# Reading a nanobody interface through its substitutions

The target, an Fe-S cluster protector protein from a Chloroflexota bacterium: MGGGVRSEGPAVSVCSPAASDMSSIVCVRCGRIAEPMSEPPTGGPLGRQVQASVCPDCWAEWREVSGRVIAHYGLNMGNPDHRHQLRELMKEFLNLASGHQDQAGQ

The starting binder, a 118-residue nanobody: QVQLQESGGGLVQAGGSLRLSCAASGSISSIYIMGWYRQAPGKEREFVAAIMRRGSEIYADSVKGRFTISRDNAKNTVYLQMNSLKPEDTAVYYCAVWLKNSDWDFYWGQGTQVTVSS

Predicted complex (target, then binder):
Amino acid sequence: MGGGVRSEGPAVSVCSPAASDMSSIVCVRCGRIAEPMSEPPTGGPLGRQVQASVCPDCWAEWREVSGRVIAHYGLNMGNPDHRHQLRELMKEFLNLASGHQDQAGQ
Amino acid sequence: QVQLQESGGGLVQAGGSLRLSCAASGSISSIYIMGWYRQAPGKEREFVAAIMRRGSEIYADSVKGRFTISRDNAKNTVYLQMNSLKPEDTAVYYCAVWLKNSDWDFYWGQGTQVTVSS
């Protein structure tokens, strides 16, 4: 805590509102306010879209789920069709293929 | 805490069709991915198809183009339409679900036998 500032108290320089500042996003998957990932988590325009709209926690969840999907469904990431199928699942998981009503954190 | 009830298996001639159903009950609000696996005698269980809550589908290469998965979220039921059946499709077909919870819990049904005679 910042000594000598207001923090002697429980203060709160916490400036709790600061968390909603210029770099914050509202995650399209979970709806929480969060800091975006510092770099696009995957390549190309899709990676930038994810960085701009999905929080780090939801991305981490996708990373774990995708590992399970690859293992359980026997996907080969050298196969373009399998990569395409996985990408489509990713878009639904992260709520990036919007237009569906149940994007609220279900 | 999730119960899965498969139905629709049976004996069918090669080239024929069959439709499997699986209804989920119990603690179903967190069910996110529903799907099918199969196991032929003496073989490992293998993935067949899966469908996410909003309809994204994935298929094993061996069934793509012949099988169609679908889901009715109001009934918490997943279907597998199997067309152009081959003797190689003979197996016990298992319904399976993944829950969207912190552990991504996975449940299997009891299975339903599909036999494709030549």
């Amino acid at each position: 805590m910042g000594g000598g500032v207001r923090s002697e108290g429980p203060a709160v320089s916490v400036c709790s509102p600061a968390a909603s500042d210029m770099s914050s996003i509202v995650c399209v998957r979970c709806g929480r306010i969060a800091e975006p990932m510092s770099e696009p988590p995957t390549g190309g325009p899709l990676g930038r879209q994810v960085q701009a709209s999905v929080c780090p926690d939801c991305w981490a969840e996708w990373r774990e789920v995708s590992g399970r999907v690859i293992a359980h469904y026997g996907l080969n990431m050298g196969n373009p069709d399998h990569r395409h199928q996985l990408r489509e699942l990713m878009k639904e998981f992260l709520n990036l293929a919007s237009g569906h009503q149940d994007q609220a954190g279900q | 805490q999730v119960q899965l009830q498969e139905s629709g298996g049976g004996l069918v001639q090669a080239g024929g069709s069959l439709r499997l159903s699986c209804a989920a009950s119990g603690s179903i609000s967190s069910i996110y991915i529903m799907g099918w696996y199969r196991q032929a005698p003496g073989k490992e269980r293998e993935f067949v198809a899966a469908i996410m809550r909003r309809g994204s589908e994935i298929y094993a290469d061996s069934v793509k183009g012949r099988f169609t998965i679908s889901r009715d979220n109001a009934k918490n039921t997943v279907y597998l339409q199997m067309n152009s059946l081959k003797p190689e499709d003979t197996a016990v077909y298992y319904c399976a679900v993944w829950l969207k919870n912190s552990d991504w819990d996975f449940y299997w049904g009891q299975g339903t036998q599909v036999t494709v005679s030549s």

All structures and outcomes here were predicted, and none was tested experimentally. Numbering is sequential along each chain, with no antibody scheme.

The site was mostly helical. Target residues Y73, L89 and F93 offered a hydrophobic surface, met largely by the nanobody's CDR2 loop and nearby framework. CDR2 also hydrogen-bonded to target E92, while CDR3 lay against target V65, R68 and H72.

Each mutant was built on the incumbent, the best design so far, and compared with it. Substitutions always refer to the binder.

## 1. I33→D

With I33→D, the complex was predicted to form less readily. Isoleucine had only grazed target Y73, and the mutant had no reliable pose. A charge beside that aromatic ring may have been costly to bury.

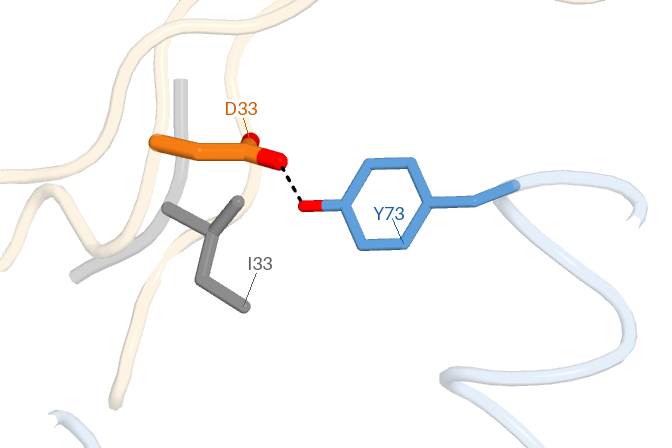
I33→D beside target Y73, with the old side chain gray, the new one orange and target residues blue. Throughout, dashed lines are the polar contacts of just the one model drawn; the text follows the consensus of the predictions, so the two can differ.

## 2. Y32→K/G55→A

Y32→K/G55→A was a predicted regression from the incumbent. Y32 had packed against target F93, while G55 skimmed target E92. No dependable pose emerged, leaving lost packing and a constrained CDR2 turn as possible causes.

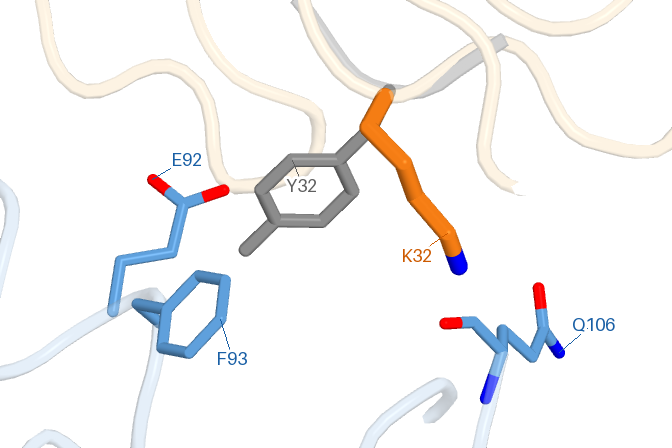
Y32→K overlaid on the earlier pose, near target E92 and F93.

## 3. A50→E/Y59→A

The A50→E/Y59→A mutant was expected to bind less tightly than the incumbent. A50 had rested on target Y73, and Y59's backbone had bonded to target Q85. The new placement was uncertain, but glutamate plausibly fitted poorly in alanine's small, nonpolar space.

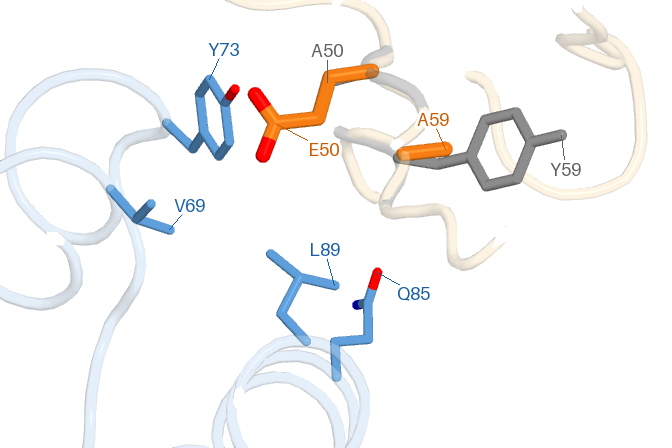
A50→E/Y59→A overlaid on the earlier pose, near target Y73 and Q85.

## 4. R54→G/F106→L

Following R54→G/F106→L, the modelled complex was less stable. R54 had hydrogen-bonded to target E92 and N95, whereas F106 hardly reached target H72. Losing arginine seemed the likelier cause, though there was no trustworthy pose and the substitutions were not separated.

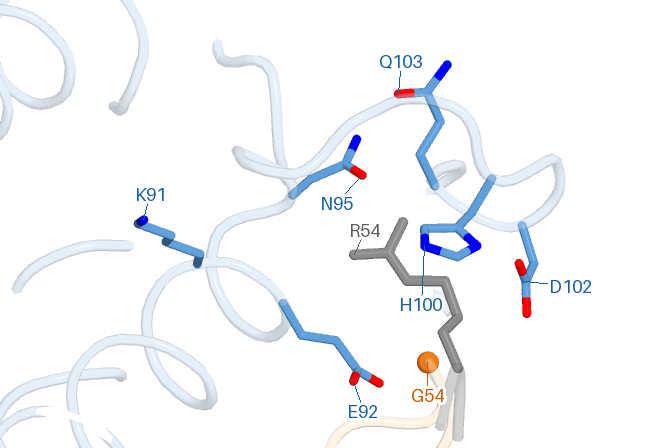
R54→G overlaid on the earlier pose, near target E92 and N95.

## 5. W104→E/F106→D

With W104→E/F106→D, the complex was expected to form less readily. W104 had covered target V65, R68 and F93, with F106 at the fringe. The mutant could not be placed confidently; two acids probably could not replace the lost aromatic surface.

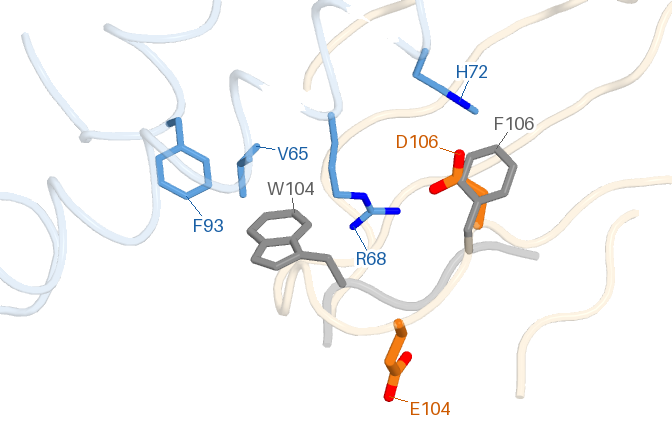
W104→E/F106→D with target V65, R68, H72 and F93.

## 6. S56→K

S56→K was a computed step back from the incumbent. Serine had bonded to target E92 through both backbone and side chain. Lysine might seem a natural partner for glutamate, but no convincing pose resulted, perhaps because it was too long for this close contact.

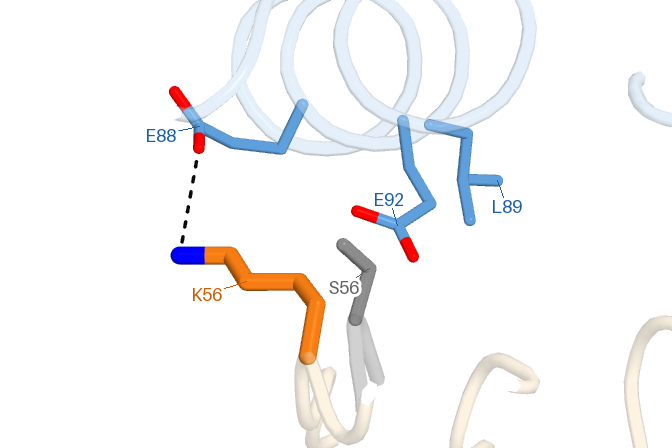
S56→K with target E88, L89 and E92.

## 7. R54→Y/W104→I

The R54→Y/W104→I mutant was predicted to bind less tightly. It replaced both the arginine bonded to target E92 and N95 and the broad ring on target V65, R68 and F93. Its pose was unresolved, and either loss could have mattered.

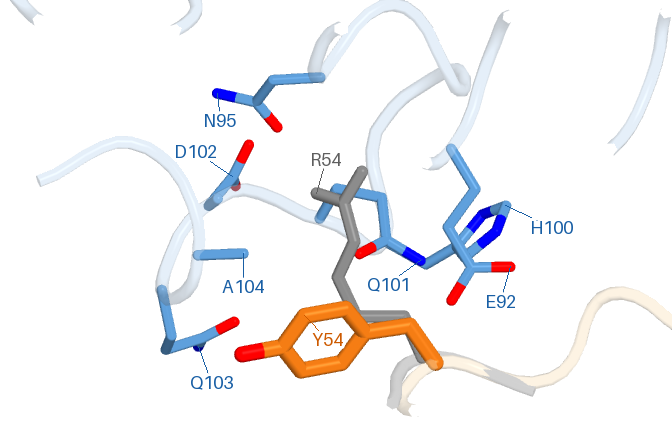
R54→Y with target E92, N95 and nearby tail residues.

## 8. I58→D

After I58→D, the computed complex was less stable. Isoleucine had nestled among target Y73, L75, Q85 and L89. Aspartate gave no reliable pose, suggesting that this largely hydrophobic patch needed a nonpolar partner.

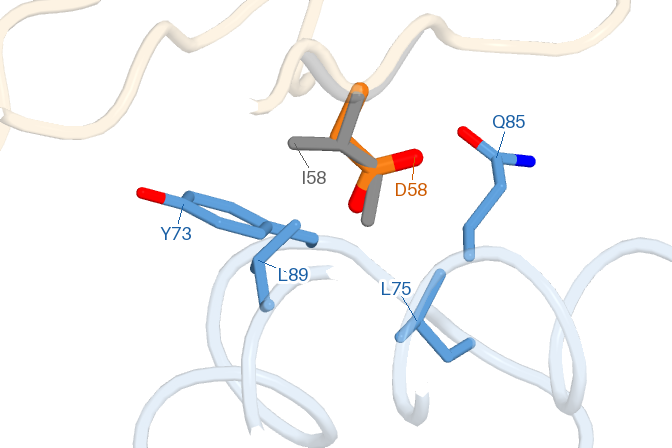
I58→D overlaid on the earlier pose, among target Y73, L75, Q85 and L89.

## 9. A50→L/R54→Y

With A50→L/R54→Y, the complex was predicted to form less readily. No clear pose was available to explain why. Leucine may have crowded target Y73, or tyrosine may have failed to reproduce arginine's bonds to target E92 and N95.

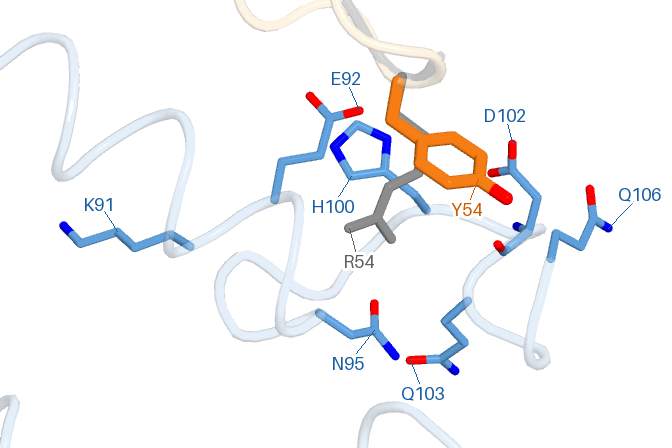
R54→Y overlaid on the earlier pose, near target K91, E92 and N95.

## 10. I58→L/K100→Y

I58→L/K100→Y brought essentially no predicted change and was not kept. Of isoleucine's packing partners, L58 retained only target Q85. Meanwhile, Y100 replaced a like-charge approach to target R29 with a hydrogen bond and leaned on target F93. The gain and loss may have cancelled.

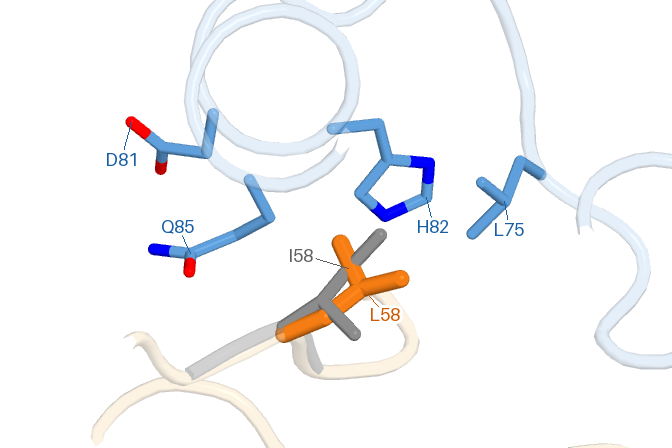
I58→L near target L75 and Q85, with the old binder overlaid on the new pose.

## 11. R53→E

The R53→E mutant was expected to bind about as well as the incumbent, which stayed. Both residues bonded to target E92 through their backbone, which probably explained why reversing the charge mattered so little.

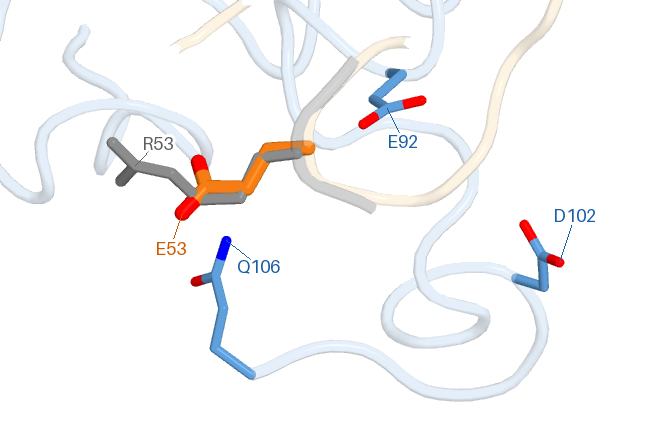
R53→E with target E92, D102 and Q106.

## 12. K100→W

Following K100→W, the modelled complex was less stable. The substitution removed a positive charge near target R29, yet yielded no dependable pose. The contacts did not explain this, although tyrosine's tolerance in mutant 10 hinted that tryptophan was too bulky.

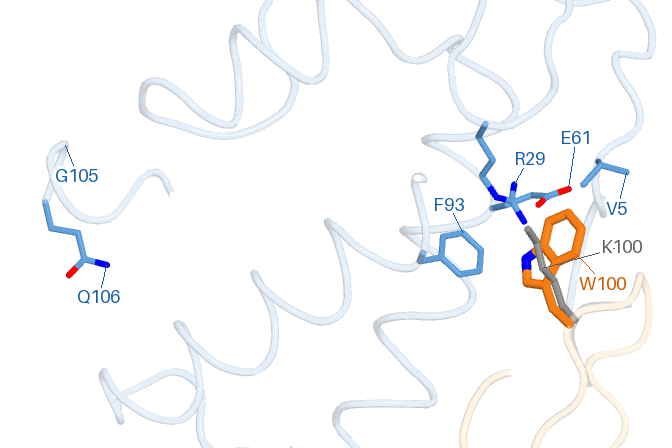
K100→W with target R29, E61 and F93.

## 13. Y32→N/I33→Y

With Y32→N/I33→Y, the complex was expected to form less readily. Its geometry was uncertain. Asparagine may have given up the packing on target F93, while tyrosine may have been too large beside target Y73.

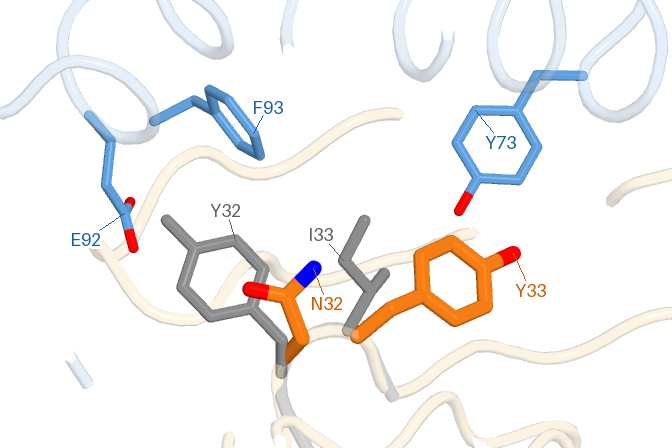
Y32→N/I33→Y overlaid on the earlier pose, near target Y73, E92 and F93.

## 14. A50→M/M52→K

A50→M/M52→K was a predicted regression, leaving the starting design as incumbent. A50 had touched target Y73, and M52 had lain across target L89, E92 and F93. Without a credible pose, crowding at 50 and buried charge at 52 were both plausible.

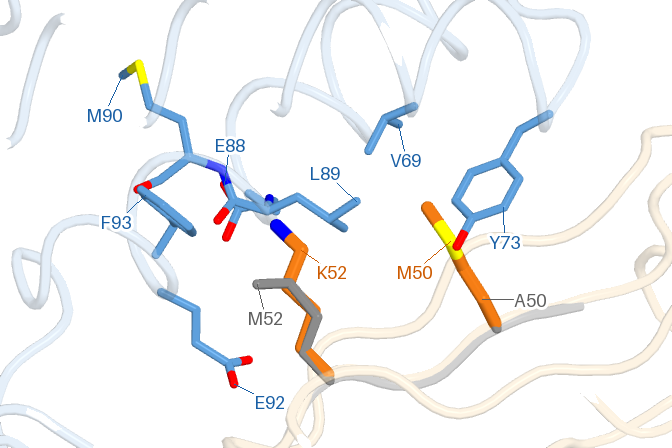
A50→M/M52→K overlaid on the earlier pose, near target Y73, L89, E92 and F93.

## 15. E57→A

The E57→A mutant was predicted to bind more tightly and became the incumbent. Both residues only brushed target Q85 and L89, but binder S56 now packed against target L89, and binder D61 against target H82. The benefit seemed indirect: removing an acid may have let CDR2 settle against an acidic helix.

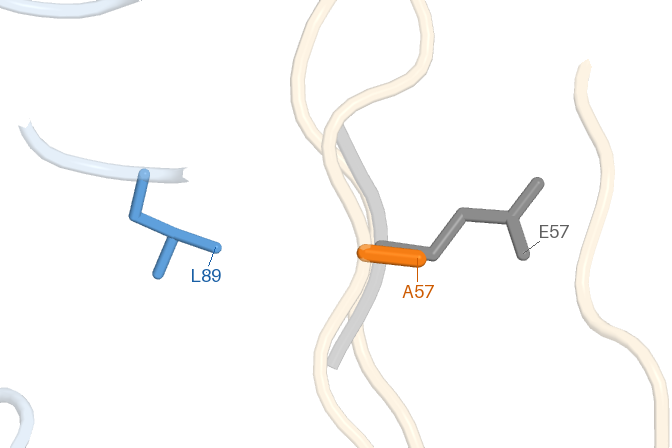
E57→A beside target L89.

## 16. Y32→L/F106→E

After Y32→L/F106→E, the computed complex was more stable, and both substitutions were carried forward. L32 kept the contact with target F93 and added target V65. E106 hydrogen-bonded to target H72, where phenylalanine had made no lasting contact, and binder W104 gained packing and a hydrogen bond with target E64. Either better hydrophobic fit or the new polar contacts could have supplied the gain.

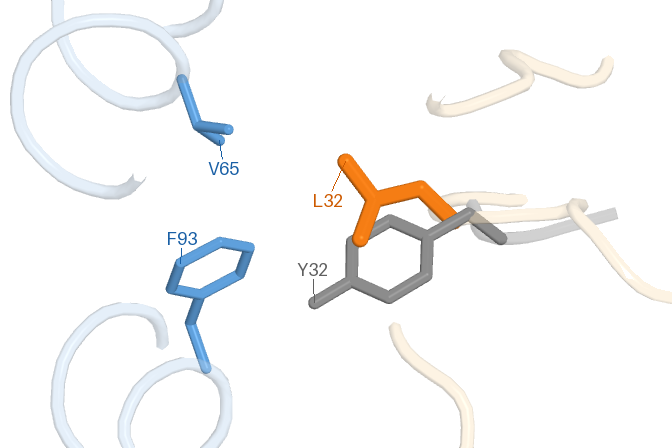
Y32→L with target V65 and F93.

## 17. K100→R

With K100→R, the complex was predicted to form about as readily, so lysine stayed. In the incumbent, K100 now made a salt bridge with target E61. Arginine preserved it, but lost packing on target F93 and approached the positive target R29. The shared salt bridge may have mattered more than those differences.

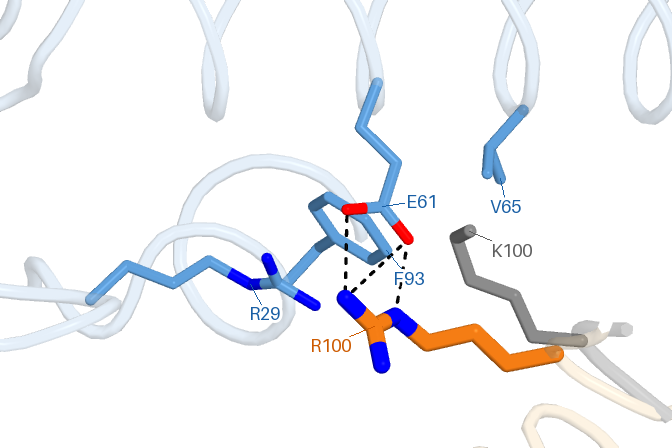
K100→R with target R29, E61, V65 and F93.

## 18. I33→L/I58→L

I33→L/I58→L was a predicted improvement and became the incumbent. L33 packed against target Y73 and L89, where isoleucine had only skimmed the surface. L58 traded target L75 for Y73 while keeping Q85 and L89. Binder G55 also gained a backbone bond to target E92.

Moving a side chain's branch point changes its shape while preserving its hydrophobicity. Since I58→L had appeared in a neutral pair, L33 was a tempting explanation, but neither was tested alone.

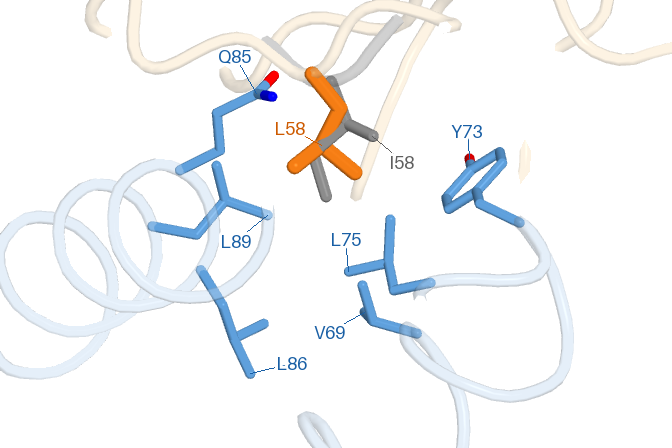
I58→L among target Y73, L75, Q85 and L89.

## 19. S56→A/W104→E

The S56→A/W104→E mutant was expected to bind less tightly and was dropped. A56 kept its packing and backbone bond but lost serine's hydroxyl bonds to target E88 and E92. E104 made no persistent contact where tryptophan had covered target E64, V65 and R68. New CDR3 bonds to target R68, including a salt bridge from binder D103, apparently did not compensate.

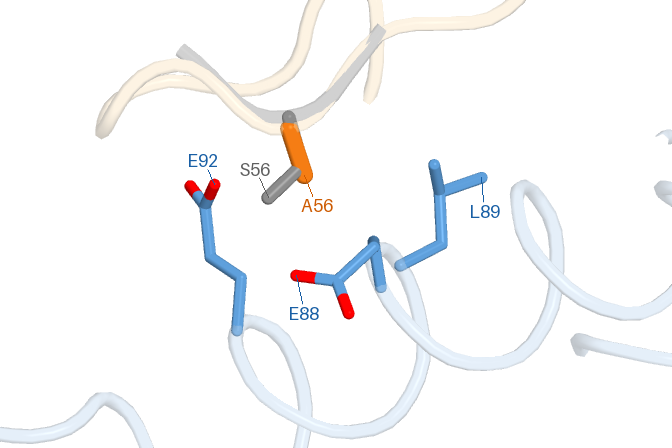
S56→A with target E88, L89 and E92.

## What this target wants

The best design overall was mutant 18: QVQLQESGGGLVQAGGSLRLSCAASGSISSILLMGWYRQAPGKEREFVAAIMRRGSALYADSVKGRFTISRDNAKNTVYLQMNSLKPEDTAVYYCAVWLKNSDWDEYWGQGTQVTVSS

It carried Y32→L/I33→L/E57→A/I58→L/F106→E and was predicted to be far better than the start, with a confidently modelled interface.

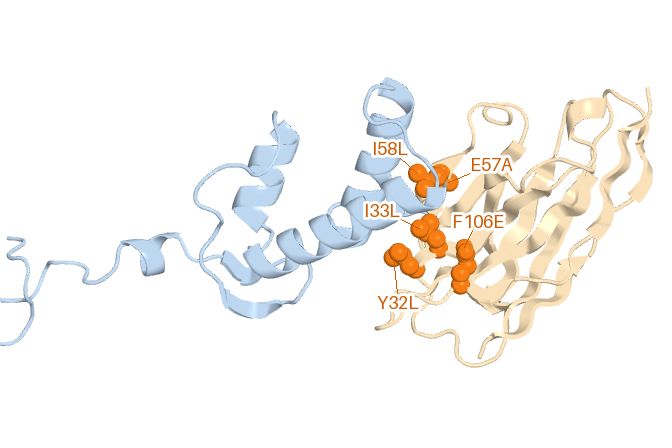
The final complex, with the target pale blue, the binder pale orange and side chains that differ from the start as orange spheres.

The predictions favored a well-fitted nonpolar surface over target Y73, L89 and F93, supplied by binder L32, L33, M52 and L58, aromatic Y37 and F47, and small A50. Target E92 was held by the backbone of binder residues 53 to 56 and the hydroxyl of S56. Position 53 tolerated charge reversal, and alanine was preferred to glutamate at 57.

In CDR3, the favored design had tryptophans at 98 and 104 around target R68, a positive residue at 100 facing target E61, and a hydrogen-bonding glutamate at 106 for target H72.

The predictions argued against aspartate at binder positions 33 and 58, lysine at 56 and tryptophan at 100. Enlarging A50, putting lysine or asparagine at 32, and replacing M52, R54 or W104 also looked unfavorable, though that evidence came only from paired substitutions.